# Side-chain substitutions at the interface of a minibinder and an NTF2 family protein

The target is a nuclear transport factor 2 (NTF2) family protein from Streptomyces.

Target sequence: MTTYATEPRLGTDRTALYVEVQQFYARQVRLLDDLRAEEFAATFTADGVFAPSPGIPPARGREAIAAELRAAHVRRFGTEPVRRRHWYNMLSVDPGPDDSLITHYYTLVMVSRPWDPVPVVSPSSVVEDVLVYEGGELRTRERRVTPDHQSF

Starting binder sequence: MAGLTLDELRRLYQRSEVEFEIFVDNVGDPEAHARARELIQKVRAAFDEIRSEIGKGLTPEEYARKPAVAYAAMVELAEYMERVYERLRRQ

All structures and binding effects described here are model predictions, and experiments might show something different.

## Helix 1 and position 44 of helix 2

The first design introduces E21→D and R44→E into the starting binder, which serves as the reference until a variant surpasses it. Binder E21, on helix 1, forms a salt bridge with target R76 and a hydrogen bond with target S122. Binder R44, on helix 2, pairs with target E80 and lies against target R113 despite their like charges. The predicted grip is looser than before, and the model cannot place the variant reliably. Aspartate may be too short to reach its partners, and glutamate may repel target E80, but the effects cannot be separated.

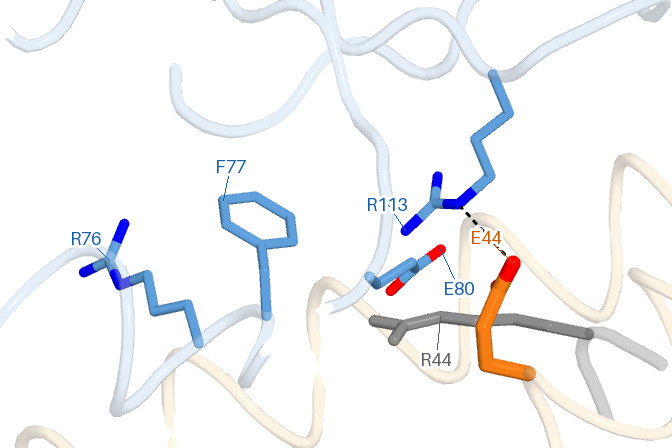
R44→E beside target R76, F77, E80 and R113, with the old side chain in gray, the new one in orange and target residues in blue. Each close-up shows one of several predicted models, with close polar atoms joined by dashes; a bond that most other predictions lack is treated as absent in the text.

The substitution E17→S shortens a helix 1 residue that rests against target V120. The interface is predicted to bind worse, and no dependable bound structure emerges. The methylene groups of glutamate probably cover the valine in a way that serine cannot.

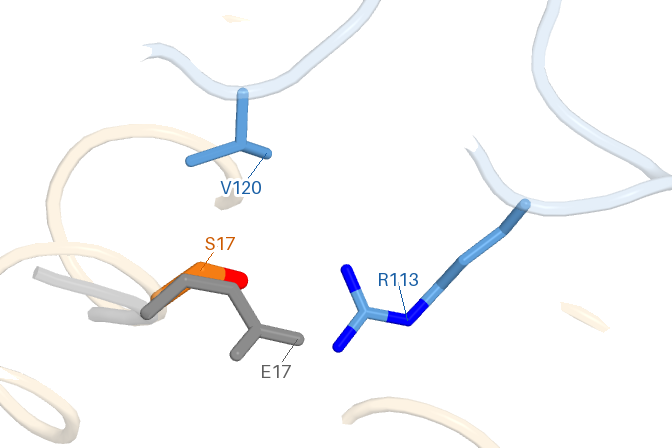
E17→S with target R113 and V120.

The next design carries V24→Y, at a helix 1 position in contact with target R75. Computed affinity worsens. The binder's placement becomes uncertain, so crowding by the much larger ring is only a plausible explanation.

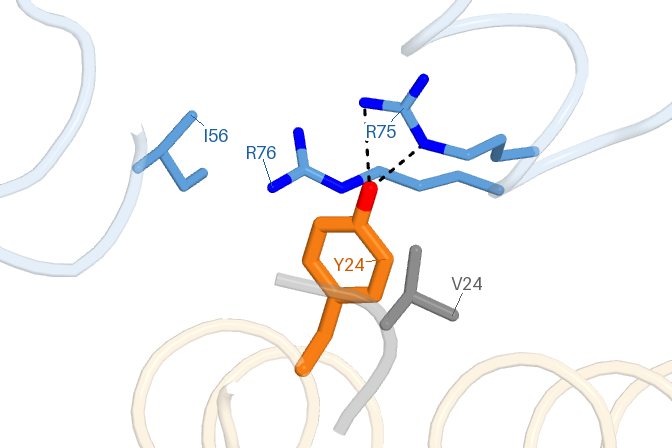
V24→Y with target I56, R75 and R76.

Q14→K and D25→F are made together on helix 1, where Q14 grazes target V120 and D25 lies against target I56. The modelled hold on the target loosens, and the binding geometry is unresolved. Both substitutions make the binder more positive, which may suit this arginine-bearing surface poorly, although either alone could be responsible.

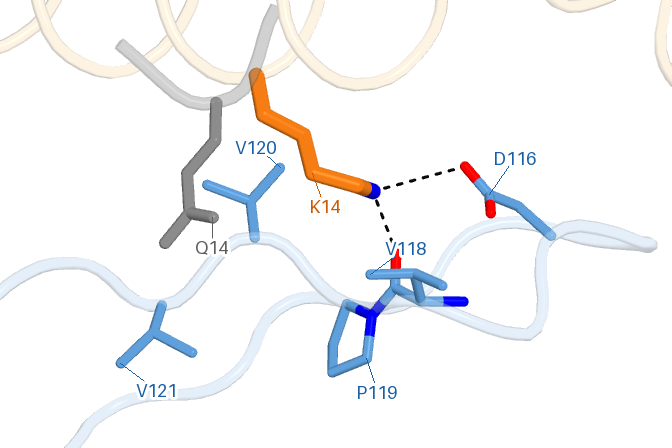
Q14→K with target D116, V118, P119, V120 and V121.

E21→I and R44→F put hydrophobic side chains in place of the binder's salt-bridge partners for target R76 and E80. This variant is expected to bind worse than the reference. It has no well-defined position on the target, perhaps because neither new residue can pair with a charge.

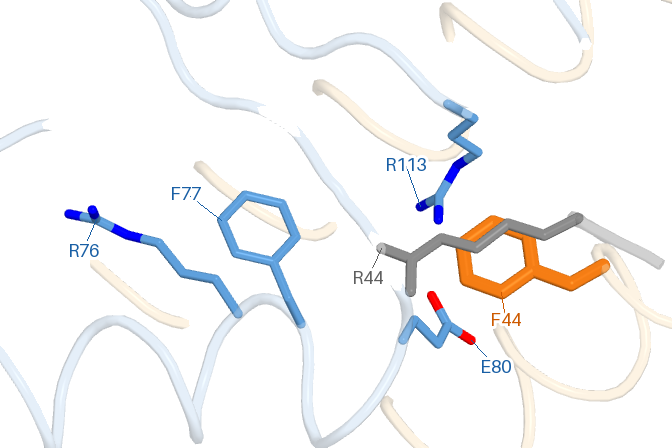
R44→F with target R76, F77, E80 and R113.

R44→Y changes only the binder arginine that contacts target E80 and R113. Predicted affinity falls, again without a trustworthy complex. This design isolates position 44 and suggests that the attraction to target E80 outweighs any repulsion from target R113. The starting binder remains the reference.

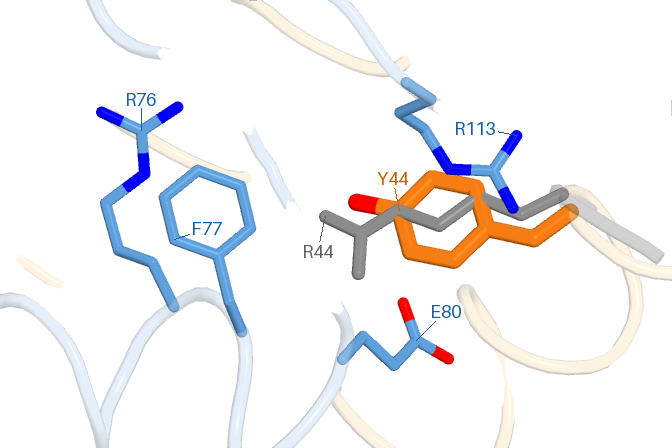
R44→Y, laid onto the earlier design's pose, with target R76, F77, E80 and R113.

## Positions 51, 20 and 37

R51→I replaces a helix 2 arginine that hydrogen-bonds to the backbone of target W115 and leans on target D116. The predicted grip is tighter than before, and this design becomes the reference. Binder I51 makes no lasting contact with the target, while binder Y13 gains a hydrogen bond to target R113. The local contacts do not explain the gain, which may be indirect.

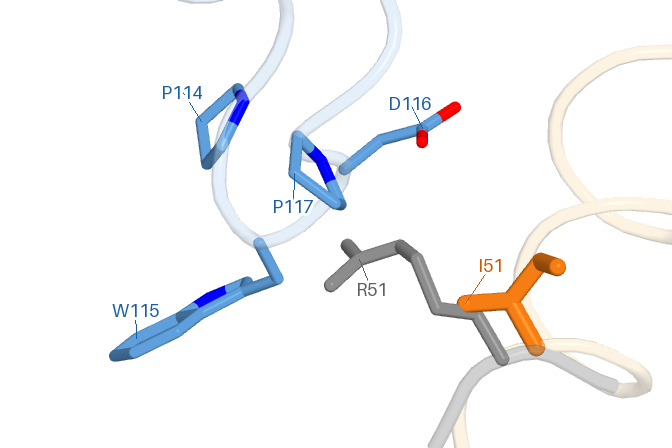
R51→I with target P114, W115, D116 and P117.

F20→Y adds a hydroxyl to the helix 1 ring that lies against target R76. The modelled interface binds worse. Tyrosine keeps that contact and adds a hydrogen bond to the backbone of target R75, so the contacts alone would suggest a gain. Accommodating the longer side chain, or stripping water from its hydroxyl, may cost more than the bond returns.

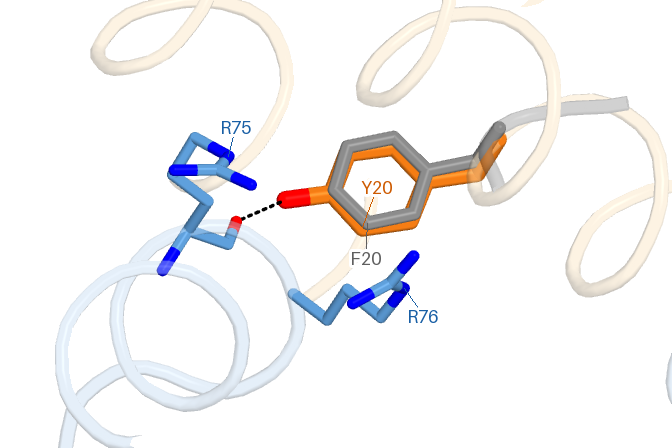
F20→Y with target R75 and R76.

R37→L alters a helix 2 arginine that only skims the target stretch from V74 to G78. Computed affinity improves greatly, and the substitution joins I51 in the reference. Leucine settles against target F77, while the bond between binder Y13 and target R113 disappears. The likely benefit is twofold: a nonpolar side chain meets an aromatic ring, and a positive charge is removed from beside target R75 and R76.

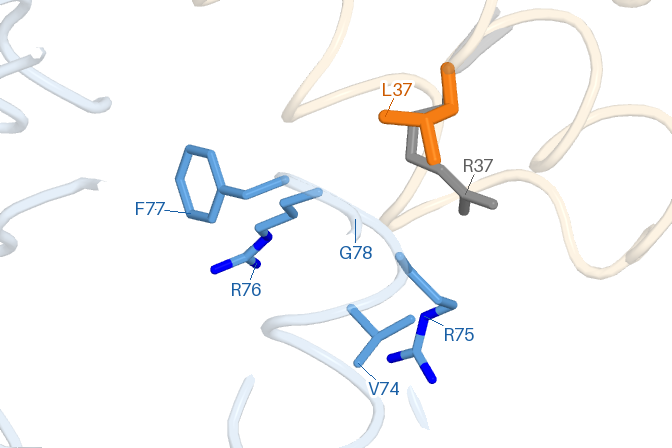
R37→L with target V74, R75, R76, F77 and G78.

L37→A trims the binder leucine that now touches target F77. The variant's predicted grip is far looser. Alanine keeps no steady hold on the target, and since it is also uncharged, the loss implies that leucine's nonpolar bulk matters in its own right.

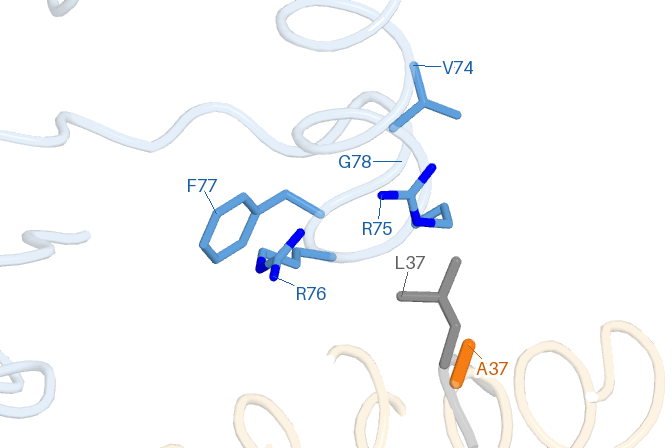
L37→A with target V74, R75, R76, F77 and G78.

## Along helix 1 and the adjoining face of helix 2

The next design combines F20→Y with I22→H. In the reference, binder F20 meets target R76, and binder I22 sits against target P123 and H149. The interface is predicted to bind far worse. Tyrosine again bonds to the backbone of target R75, while histidine bonds to target H149 and touches Q150 but leaves P123. Elsewhere, binder Y13 regains its bond to target R113, and binder L37 reaches target G78. F20→Y alone costs less in an earlier background, which suggests that losing the nonpolar contact with the proline adds to the damage despite the new hydrogen bonds.

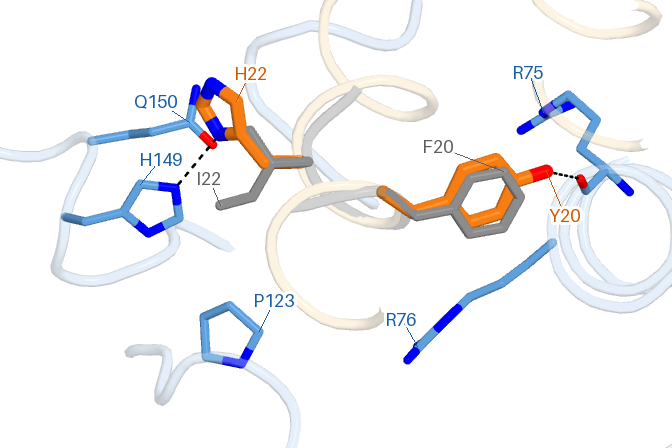
I22→H and F20→Y with target R75, R76, P123, H149 and Q150.

R10→M removes a helix 1 charge that forms a salt bridge with target D116, on a side chain that also lies along target V118. Predicted affinity drops sharply, and the model no longer settles on a binding mode. Methionine offers a similarly long, flexible chain, so the missing charge is the likelier cause.

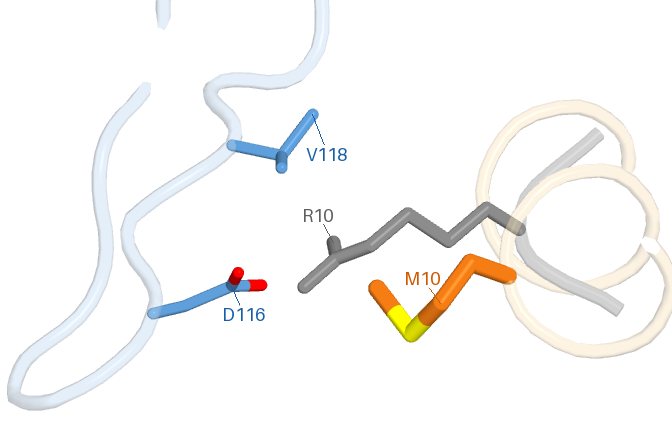
R10→M with target D116 and V118.

V24→A on helix 1 and H33→L on helix 2 change residues that both rest on target R75. The computed grip is looser than that of the reference. Alanine only brushes target R75 and R76, leucine hardly reaches R75, and binder D25 loses a salt bridge that it makes with target R76 in the reference. Poorer packing around these arginines is a reasonable explanation, though neither substitution is tested alone.

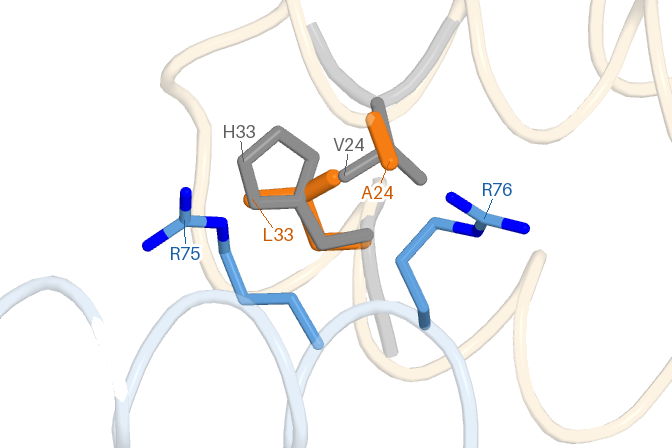
V24→A and H33→L with target R75 and R76.

F20→H is paired with S52→R. Binder F20 contacts target R76, whereas S52, on helix 2, has no persistent target partner. The modelled interface binds better, and both substitutions pass into the reference. Histidine keeps the contact with target R76, and binder R52 remains unengaged. Binder Y13 bonds to target R113 and binder V24 comes against target R76, while binder D25 loses its salt bridge. A compact ring may fit position 20 well, or R52 may act indirectly, but neither can be given the credit.

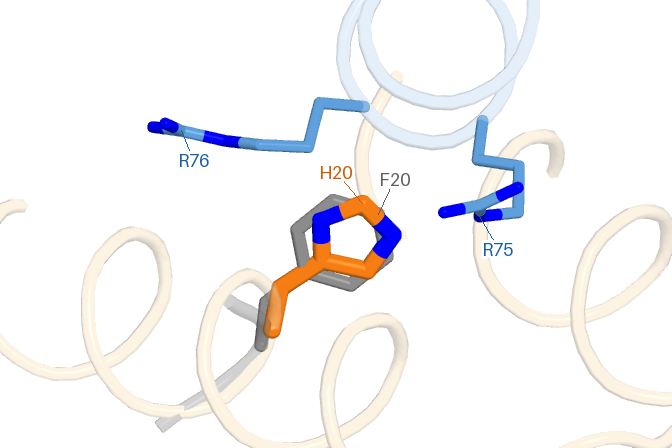
F20→H with target R75 and R76.

R10→M returns, this time with R44→K. Binder R10 pairs with target D116, while binder R44 pairs with target E80, touches target R113 and, in this reference, bonds to the backbone of target R76. Expected affinity worsens greatly, and no reliable arrangement of the complex is found. R10→M is very costly by itself, so this design says little about whether lysine can serve at position 44.

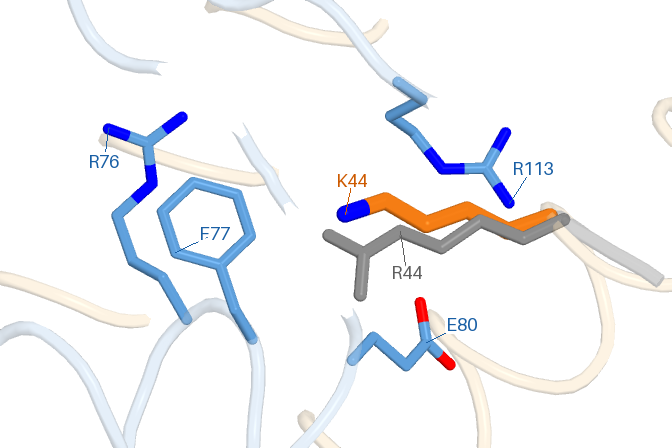
R44→K, laid onto the earlier design's pose, with target R76, F77, E80 and R113.

I22→W and V24→D replace two aliphatic residues of helix 1, the first touching target P123 and H149 and the second target R76. The predicted hold is far weaker. Tryptophan retains only target H149, and aspartate lies against target R75 without forming a salt bridge. As with histidine at position 22, losing target P123 accompanies a large penalty, although each design includes a second substitution.

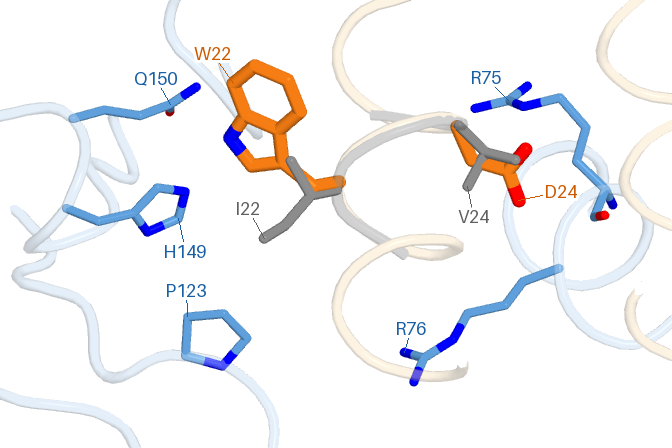
I22→W and V24→D with target R75, R76, P123, H149 and Q150.

L37→F puts an aromatic ring where the binder's leucine meets target F77. The interface is predicted to bind about as well as before, and the reference keeps leucine. Phenylalanine spreads across target R76, F77 and G78, but binder R44 loses its salt bridge with target E80. The broader packing and the lost ion pair may roughly cancel.

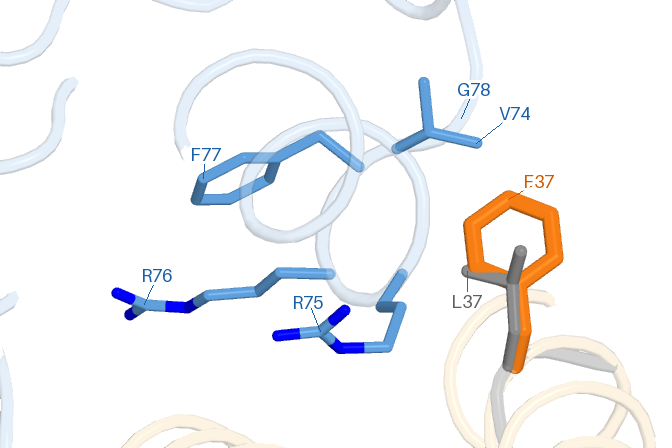
L37→F with target V74, R75, R76, F77 and G78.

## The interface as a whole

The best design overall carries F20→H, R37→L, R51→I and S52→R, and is predicted to bind far better than the starting binder.

Final binder sequence: MAGLTLDELRRLYQRSEVEHEIFVDNVGDPEAHARALELIQKVRAAFDEIIREIGKGLTPEEYARKPAVAYAAMVELAEYMERVYERLRRQ

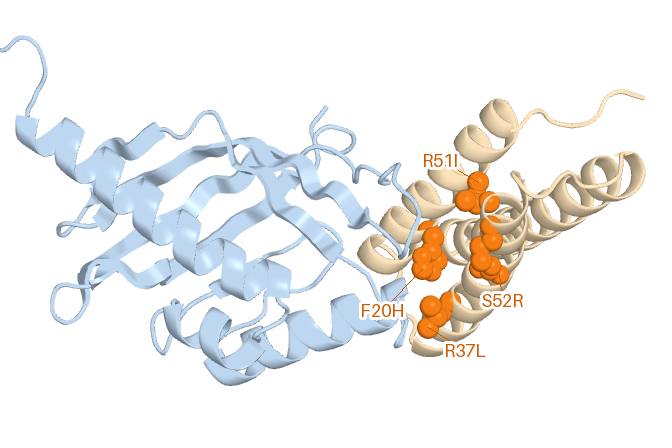
The final complex, with the target in pale blue, the binder in pale orange and the side chains that differ from the start as orange spheres.

The predictions favor a binder that combines specific charge pairs with well-fitted nonpolar contacts. Single substitutions give the clearest support to a sizeable hydrophobic residue at binder position 37, either leucine or phenylalanine, against target F77, and to arginines at positions 10 and 44, opposite target D116 and E80. They also favor glutamate over serine at position 17, beside target V120, and isoleucine over arginine at position 51, where direct contact appears dispensable.

Evidence drawn largely from paired substitutions is less certain. It supports binder E21 for target R76 and S122, I22 for target P123 and H149, and V24 and H33 beside the target's R75 and R76 segment. At binder position 20, histidine or phenylalanine suits target R76 better than tyrosine does.

The predictions argue against arginine or alanine at binder position 37, tyrosine at position 24, and removing the charges at positions 10 and 44, and probably 21. They also caution against giving up a nonpolar contact for extra hydrogen bonds, since added bonds on this surface do not reliably bring tighter predicted binding.